Fitting a nanobody to a DUF4384 domain

A surface that mixes greasy and charged side chains poses an awkward problem: a binder must cover the hydrocarbon without stranding the charges away from water. The largely helical site on this target, a DUF4384 domain-containing protein from an unclassified Bradyrhizobium, was such a surface. Every structure and binding effect described here was inferred by computation, and none was observed.

Target: MGSTPTALLDLTGASPSNQAELSVEMLPGRTVTIGSLVSFKVTSKKPGYVVLMDVDAAGRLTQIYPNTASLIRTTRSNGNYVKPGSSLIIPLPTDPYTGVRYVVSPPNGQAMIVGILSASPVQILDLPDIPAEILGKPEMVLAYLSKRTSELRIPDQHDQLREAKWSFDAKPYIIQ

Starting nanobody: EVQLVESGGGLVQAGGSLRLSCVASGITLEDDLLAWYRQPPGNERDWVATIFEDLTGYADSVKGRFTVSRDNAKNTLYLQMNSLEPEDTATYYCWDNDYDIWGQGTLVTVSS

In silico complex, binder last:
Amino acid sequence: MGSTPTALLDLTGASPSNQAELSVEMLPGRTVTIGSLVSFKVTSKKPGYVVLMDVDAAGRLTQIYPNTASLIRTTRSNGNYVKPGSSLIIPLPTDPYTGVRYVVSPPNGQAMIVGILSASPVQILDLPDIPAEILGKPEMVLAYLSKRTSELRIPDQHDQLREAKWSFDAKPYIIQ
Amino acid sequence: EVQLVESGGGLVQAGGSLRLSCVASGITLEDDLLAWYRQPPGNERDWVATIFEDLTGYADSVKGRFTVSRDNAKNTLYLQMNSLEPEDTATYYCWDNDYDIWGQGTLVTVSS
């Protein structure tokens, strides 16, 4: 597959996959270098539980928040909850544990942060890596992830599997 | 039995057109990520085109000349190939990512 320079696109707005108008902002920006520390600001116009996913330039999908460190070291059972009128900063400046921080890692190239908001409580999503055939095509990556996420069922408090309502925001970024 | 069967290959002169079909049985293509690959003689398989829902992507070498599409009622994936060049000579395969299954291939030969 040939590559072309890619403009950084926001895949948000009134799309069917983002009815909550979830917004994930990568700080300090979307062109970063290996070894940089990054953080995220998350807002939403509907309440829900946010999960952040990273798609690296090779299509490897990693859940970066909540992650093992944040789940083990926090006393808050719903730390990934976001509601209108406030923002969630990941990691918080006051978080006492360094293992929560996201450090930009190889490979170089175009990557993508994907925010996923569930109306139902959730902390971990089991989603597949991104097929190589759609890497470099952010709209297809988001469509693929949104479809696979919509196929998930979440157990309620009575262990009954339920559909969840999902919203998505994706931000391509470049690792130099 | 689950299978993908390609058809529509053949001999065509440069500048001509062909339409390849890939009919699925035992599975439904509608929600799957689907692709066409081609294997030129003596070479490895190369990605050609991908379709997922109504989104499509193409290799640079075929962009503007080839069109991938799907007919869910017929459970069939298509590749419309226009302005064919001798370098398009290959065995063309359809692939379903979700089941990781390939068709048997259909040969396209483009003569100069």

Numbering runs sequentially along each chain, without an antibody scheme. Swaps were always in the binder, and residues numbered above 130 belong to the target. Each variant was compared with the parent sequence, the best design up to that point.

1. L55D and Y58W changed CDR2, where L55 lay against the target's E139 and M140, and Y58 grazed K137. Predicted affinity showed a large loss, and no reliable pose emerged. Aspartate probably suited neither the greasy methionine nor the acidic glutamate, though the tryptophan may have shared the blame.

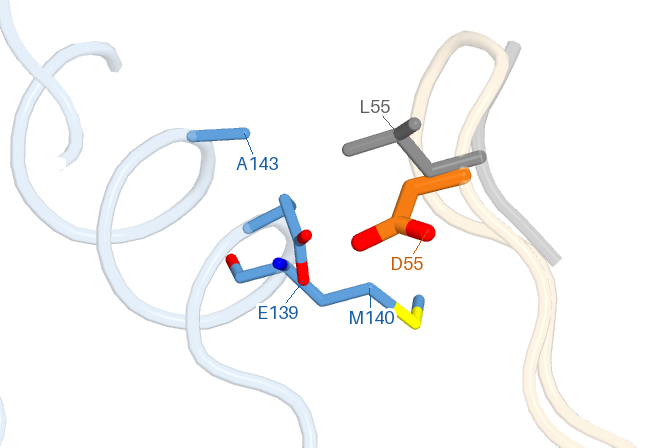
L55D laid onto the parent's pose, with the old side chain gray, the new one orange and target residues E139, M140 and A143 blue. Here and below, any dashes link polar atoms that lie close in one sampled model; the text follows the consensus of the predictions, so the two can differ.

2. G57F replaced a CDR2 glycine that brushed K137 and M140, while D98K reversed a CDR3 charge paired with R148. The variant was modelled as a worse binder, with no dependable placement. Lysine facing arginine should repel, and the ring may have lacked room.

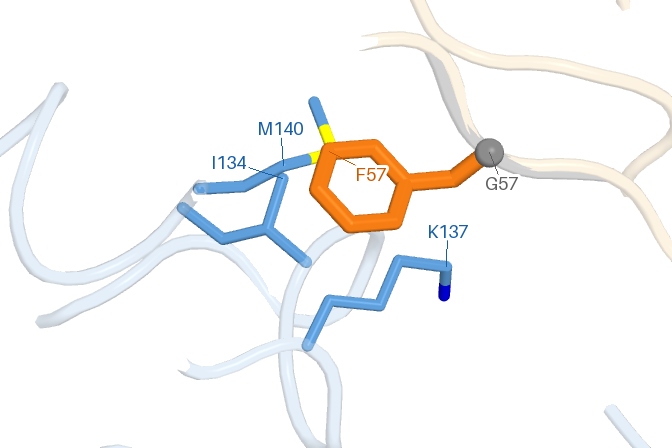
G57F laid onto the parent's pose beside target I134, K137 and M140.

3. F52L and E53F altered neighbours in CDR2. F52 rested on A143, Y144 and K147, whereas E53 only skimmed A143 and K147. Computed affinity increased greatly, and this became the parent sequence. L52 kept A143 and Y144, while F53 covered A143 and K147, plausibly exploiting the lysine's hydrocarbon stem. The salt bridge to K147 passed from the binder's D31 to D98, which also neared E151, and N97 loosened from P131. Neither swap was tested alone.

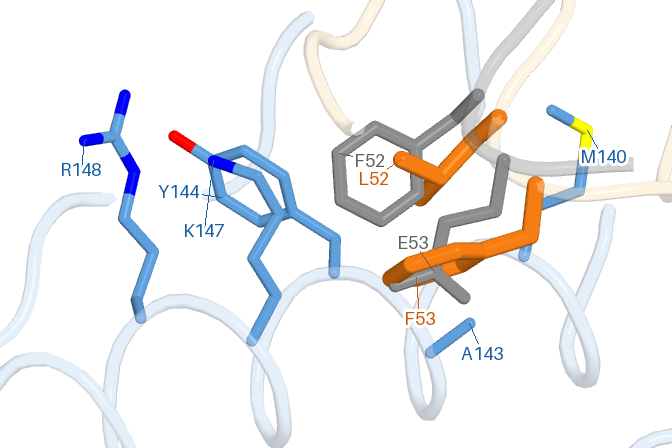
F52L and E53F with target M140, A143, Y144, K147 and R148.

4. I51V shortened a CDR2 residue that scarcely met M140, and L52Y enlarged the leucine on A143 and Y144. The pair sharply weakened predicted affinity and left the pose uncertain. Tyrosine may have been crowded beside F53, or valine may have supported the loop less well.

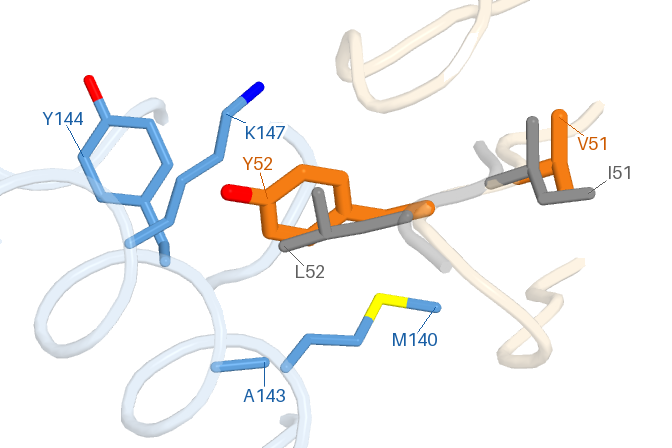
L52Y and I51V with target M140, A143, Y144 and K147.

5. I51P changed only that isoleucine at the fringe of M140. It was expected to weaken binding severely, and no convincing complex formed. Position 51 usually faces a nanobody's core, so proline, which restricts the backbone and lacks an amide hydrogen, probably disturbed the base of CDR2.

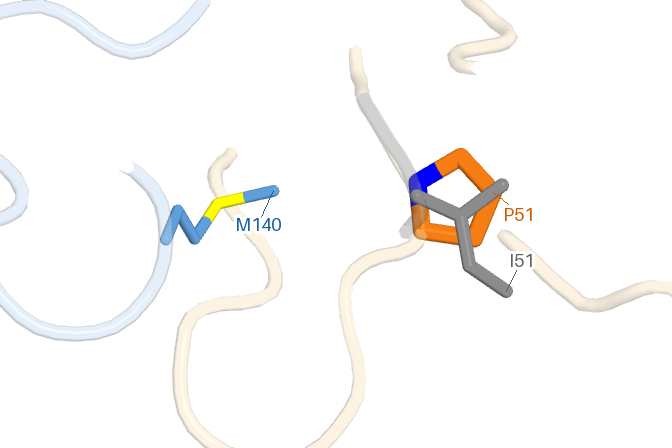
I51P laid onto the parent's pose near target M140.

6. N97H replaced a CDR3 asparagine that only just reached P131, Y144 and R148. The prediction was a gain in affinity, and the swap was carried forward. H97 settled against P131 and Y144, and D98 no longer sat close to E151. A flat ring likely covered the proline and tyrosine better than a small amide.

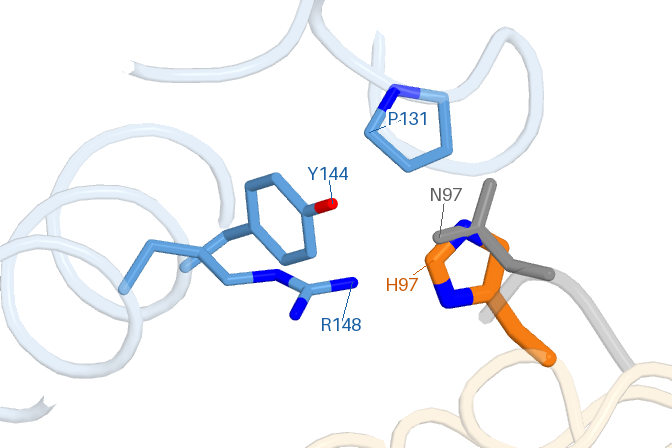
N97H with target P131, Y144 and R148.

7. D31E lengthened a CDR1 residue now barely in reach of K147, and L55F put a ring in place of the leucine on E139 and M140. The variant was a worse predicted binder than the parent sequence. E31 stayed marginal, while F55 added A143 to its contacts. The extra contact did not explain the loss.

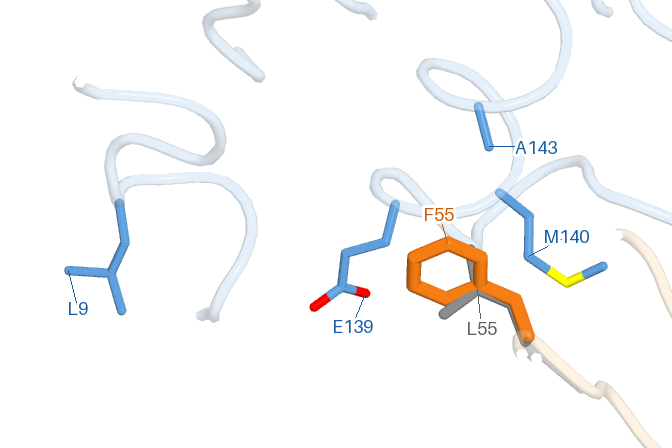
L55F with target L9, E139, M140 and A143.

8. D32N removed a charge from a CDR1 residue with no steady target partner. Modelled affinity was roughly maintained, and the parent sequence was kept. N32 merely grazed K147, presumably too lightly to matter.

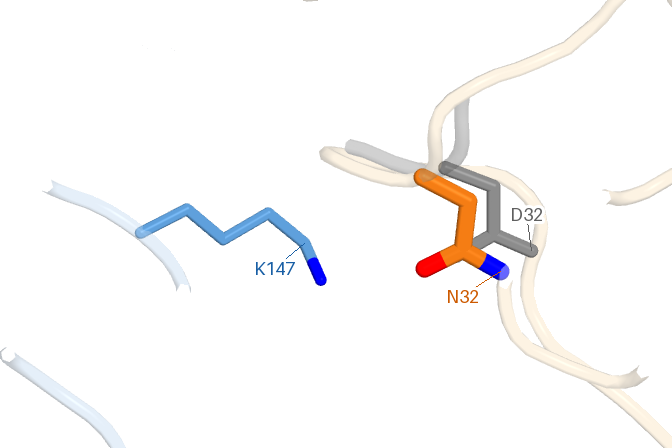
D32N beside target K147.

9. F53Y added a hydroxyl to the ring on A143 and K147, and L55A trimmed the leucine on E139 and M140. Together they greatly weakened computed affinity. Y53 kept only K147 and A55 only M140, although the binder's W47 picked up K137. Thinner coverage of the helix was the likely cost.

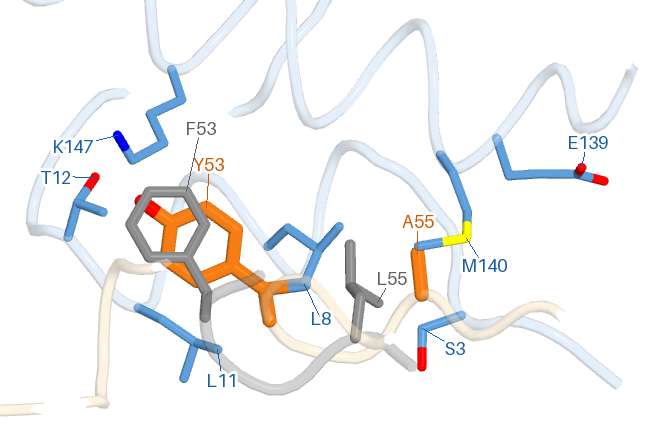
F53Y and L55A with target residues including L8, E139, M140 and K147.

10. L33F and L52M replaced two leucines flanking Y144: L33 in CDR1 also touched P131, and L52 also touched A143. Binding was expected to be far weaker, and the model found no trustworthy arrangement. Both replacements were hydrophobic, which suggested that shape mattered at one or both positions.

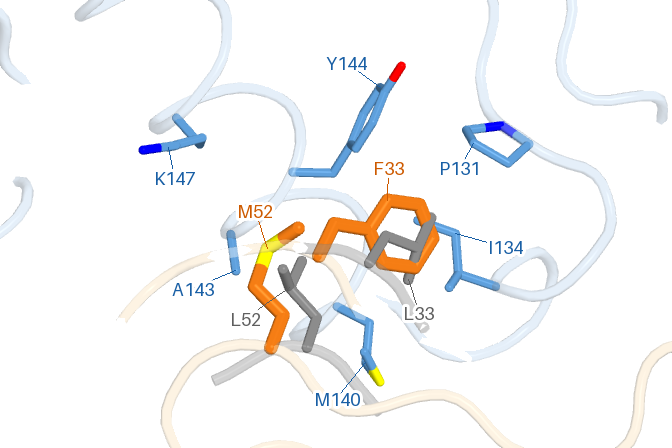
L52M and L33F with target P131, I134, M140, A143, Y144 and K147.

11. I51F enlarged the isoleucine that skirted M140. The result was a loss of predicted affinity. F51 touched M140 just as faintly, so contacts offered no explanation; a poorer fit within the nanobody was again plausible.

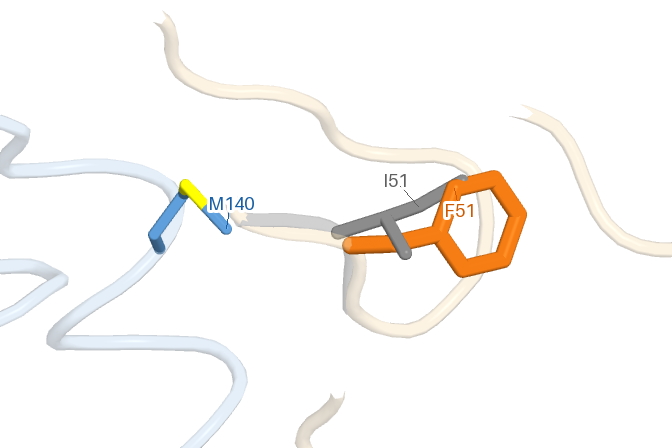
I51F near target M140.

12. D31N, F53Y and L55Y changed the aspartate grazing K147, the ring on A143 and K147, and the leucine on E139 and M140. This variant was computed to be a worse binder. N31 remained peripheral. Y55 added A143 and reached the target's L8, packing against it and hydrogen-bonding to its backbone. Y53 again lost A143, perhaps contributing to the decline.

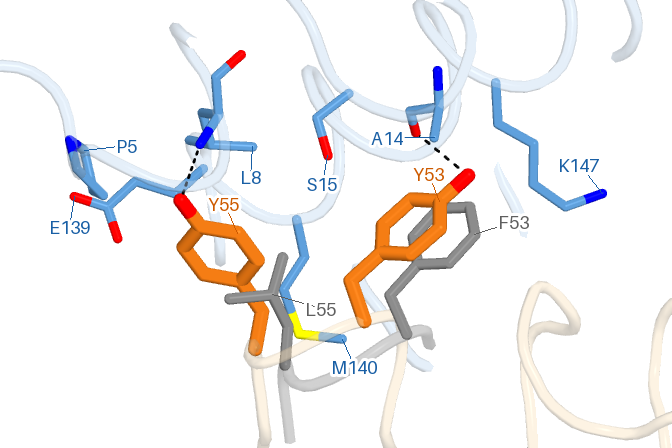
L55Y and F53Y with target residues including L8, E139, M140 and K147.

13. L55Y alone replaced the leucine on E139 and M140. Predicted affinity decreased. Y55 held both partners and added A143, but lacked the bond to the target's L8. Since alanine and phenylalanine had also appeared in losing variants, leucine's particular size and shape probably mattered more than reach.

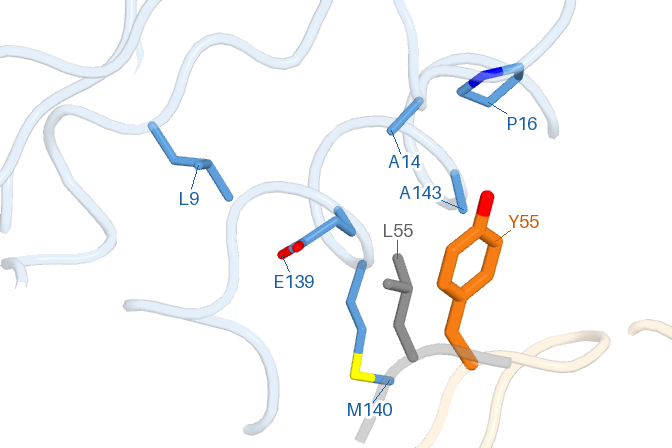
L55Y with target residues including E139, M140 and A143.

14. D32N, T50I and G57N came together. D32 had no steady partner, T50 in CDR2 lay on E133 and M140, and G57 brushed K137 and M140. The combination improved modelled affinity and became the parent sequence. I50 packed against E133 and I134, while N57 hydrogen-bonded to the backbone of E133 and leaned on K137. The binder's Y37 and W95 stopped packing on E133, and D98 neared E151 again. N32 only grazed K147 and had been neutral alone, so the gain probably came from the hydrophobic contact, the hydrogen bond or both.

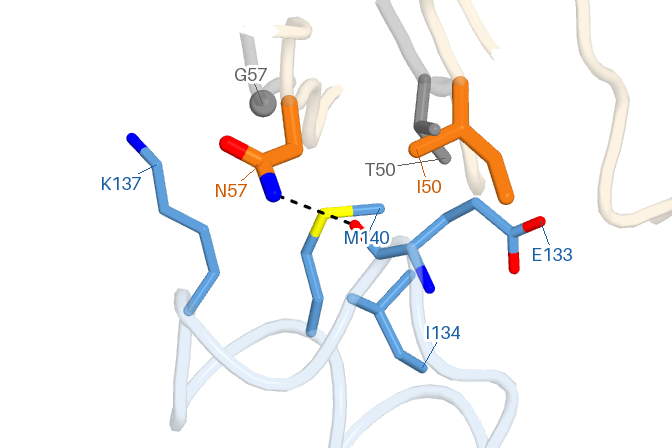
T50I and G57N with target E133, I134, K137 and M140.

15. L33N and F53D put polar groups in place of the leucine on P131 and Y144 and the ring on A143 and K147. Binding was expected to weaken drastically, and no credible pose was found. Any attraction between aspartate and K147 apparently could not repay the lost hydrophobic cover.

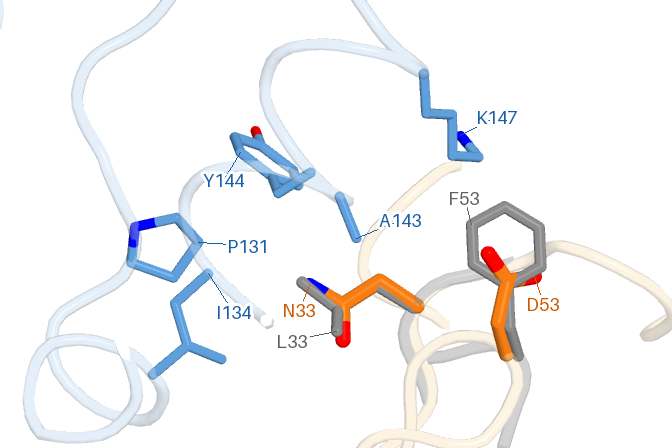
F53D and L33N laid onto the parent's pose with target P131, I134, A143, Y144 and K147.

16. L33I and L55M reshaped the leucine on P131 and Y144 and the one on E139 and M140. Predicted affinity fell. I33 lost P131, while M55 added A143 and D98 moved away from E151. The lost proline contact or methionine's flexibility may have been responsible.

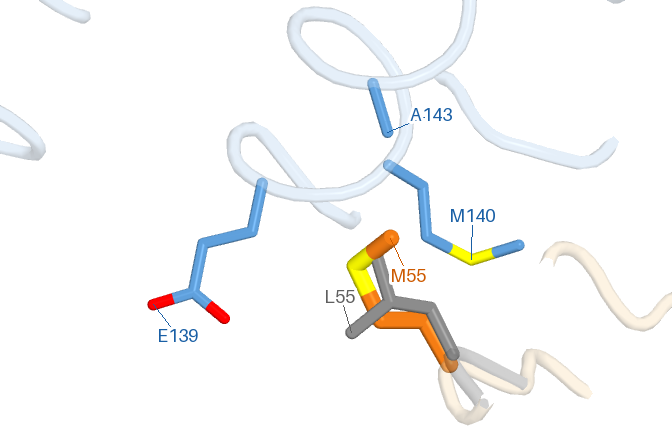
L55M with target E139, M140 and A143.

Variant 14 was the best overall, carrying D32N, T50I, F52L, E53F, G57N and N97H. It had a confidently modelled interface and far better predicted binding than the start.

Final nanobody: EVQLVESGGGLVQAGGSLRLSCVASGITLEDNLLAWYRQPPGNERDWVAIILFDLTNYADSVKGRFTVSRDNAKNTLYLQMNSLEPEDTATYYCWDHDYDIWGQGTLVTVSS

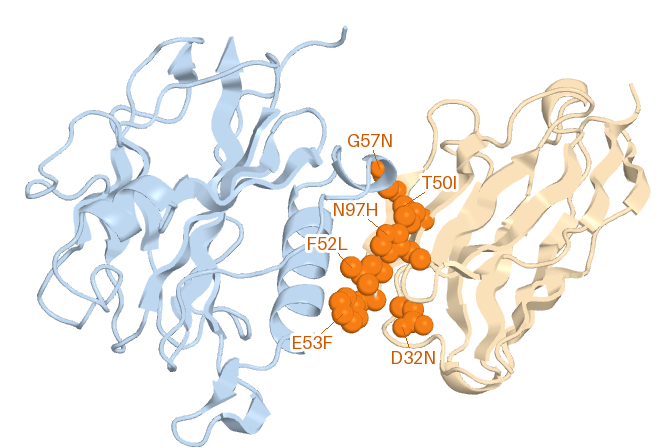
The final complex, with the target pale blue, the binder pale orange and the changed side chains as orange spheres.

The predictions favored closely fitted hydrophobic cover: binder L33 and H97 on the target's P131 and Y144, L52 on A143 and Y144, F53 on A143 and K147, and L55 on E139 and M140. Around E133 they favored a branched hydrophobe at 50 together with a small hydrogen-bonding amide at 57, while framework Y37 supplied another hydrogen bond and W47 added packing. An acid at 98 paired with K147, despite nearby E151.

They disfavored proline or phenylalanine at 51 and tyrosine at 55. With less certainty, because the swaps came in groups, they also argued against replacing the leucines at 33, 52 and 55, putting acid or tyrosine at 53, or reversing the charge at 98. Touching more of the target did not by itself improve predicted binding.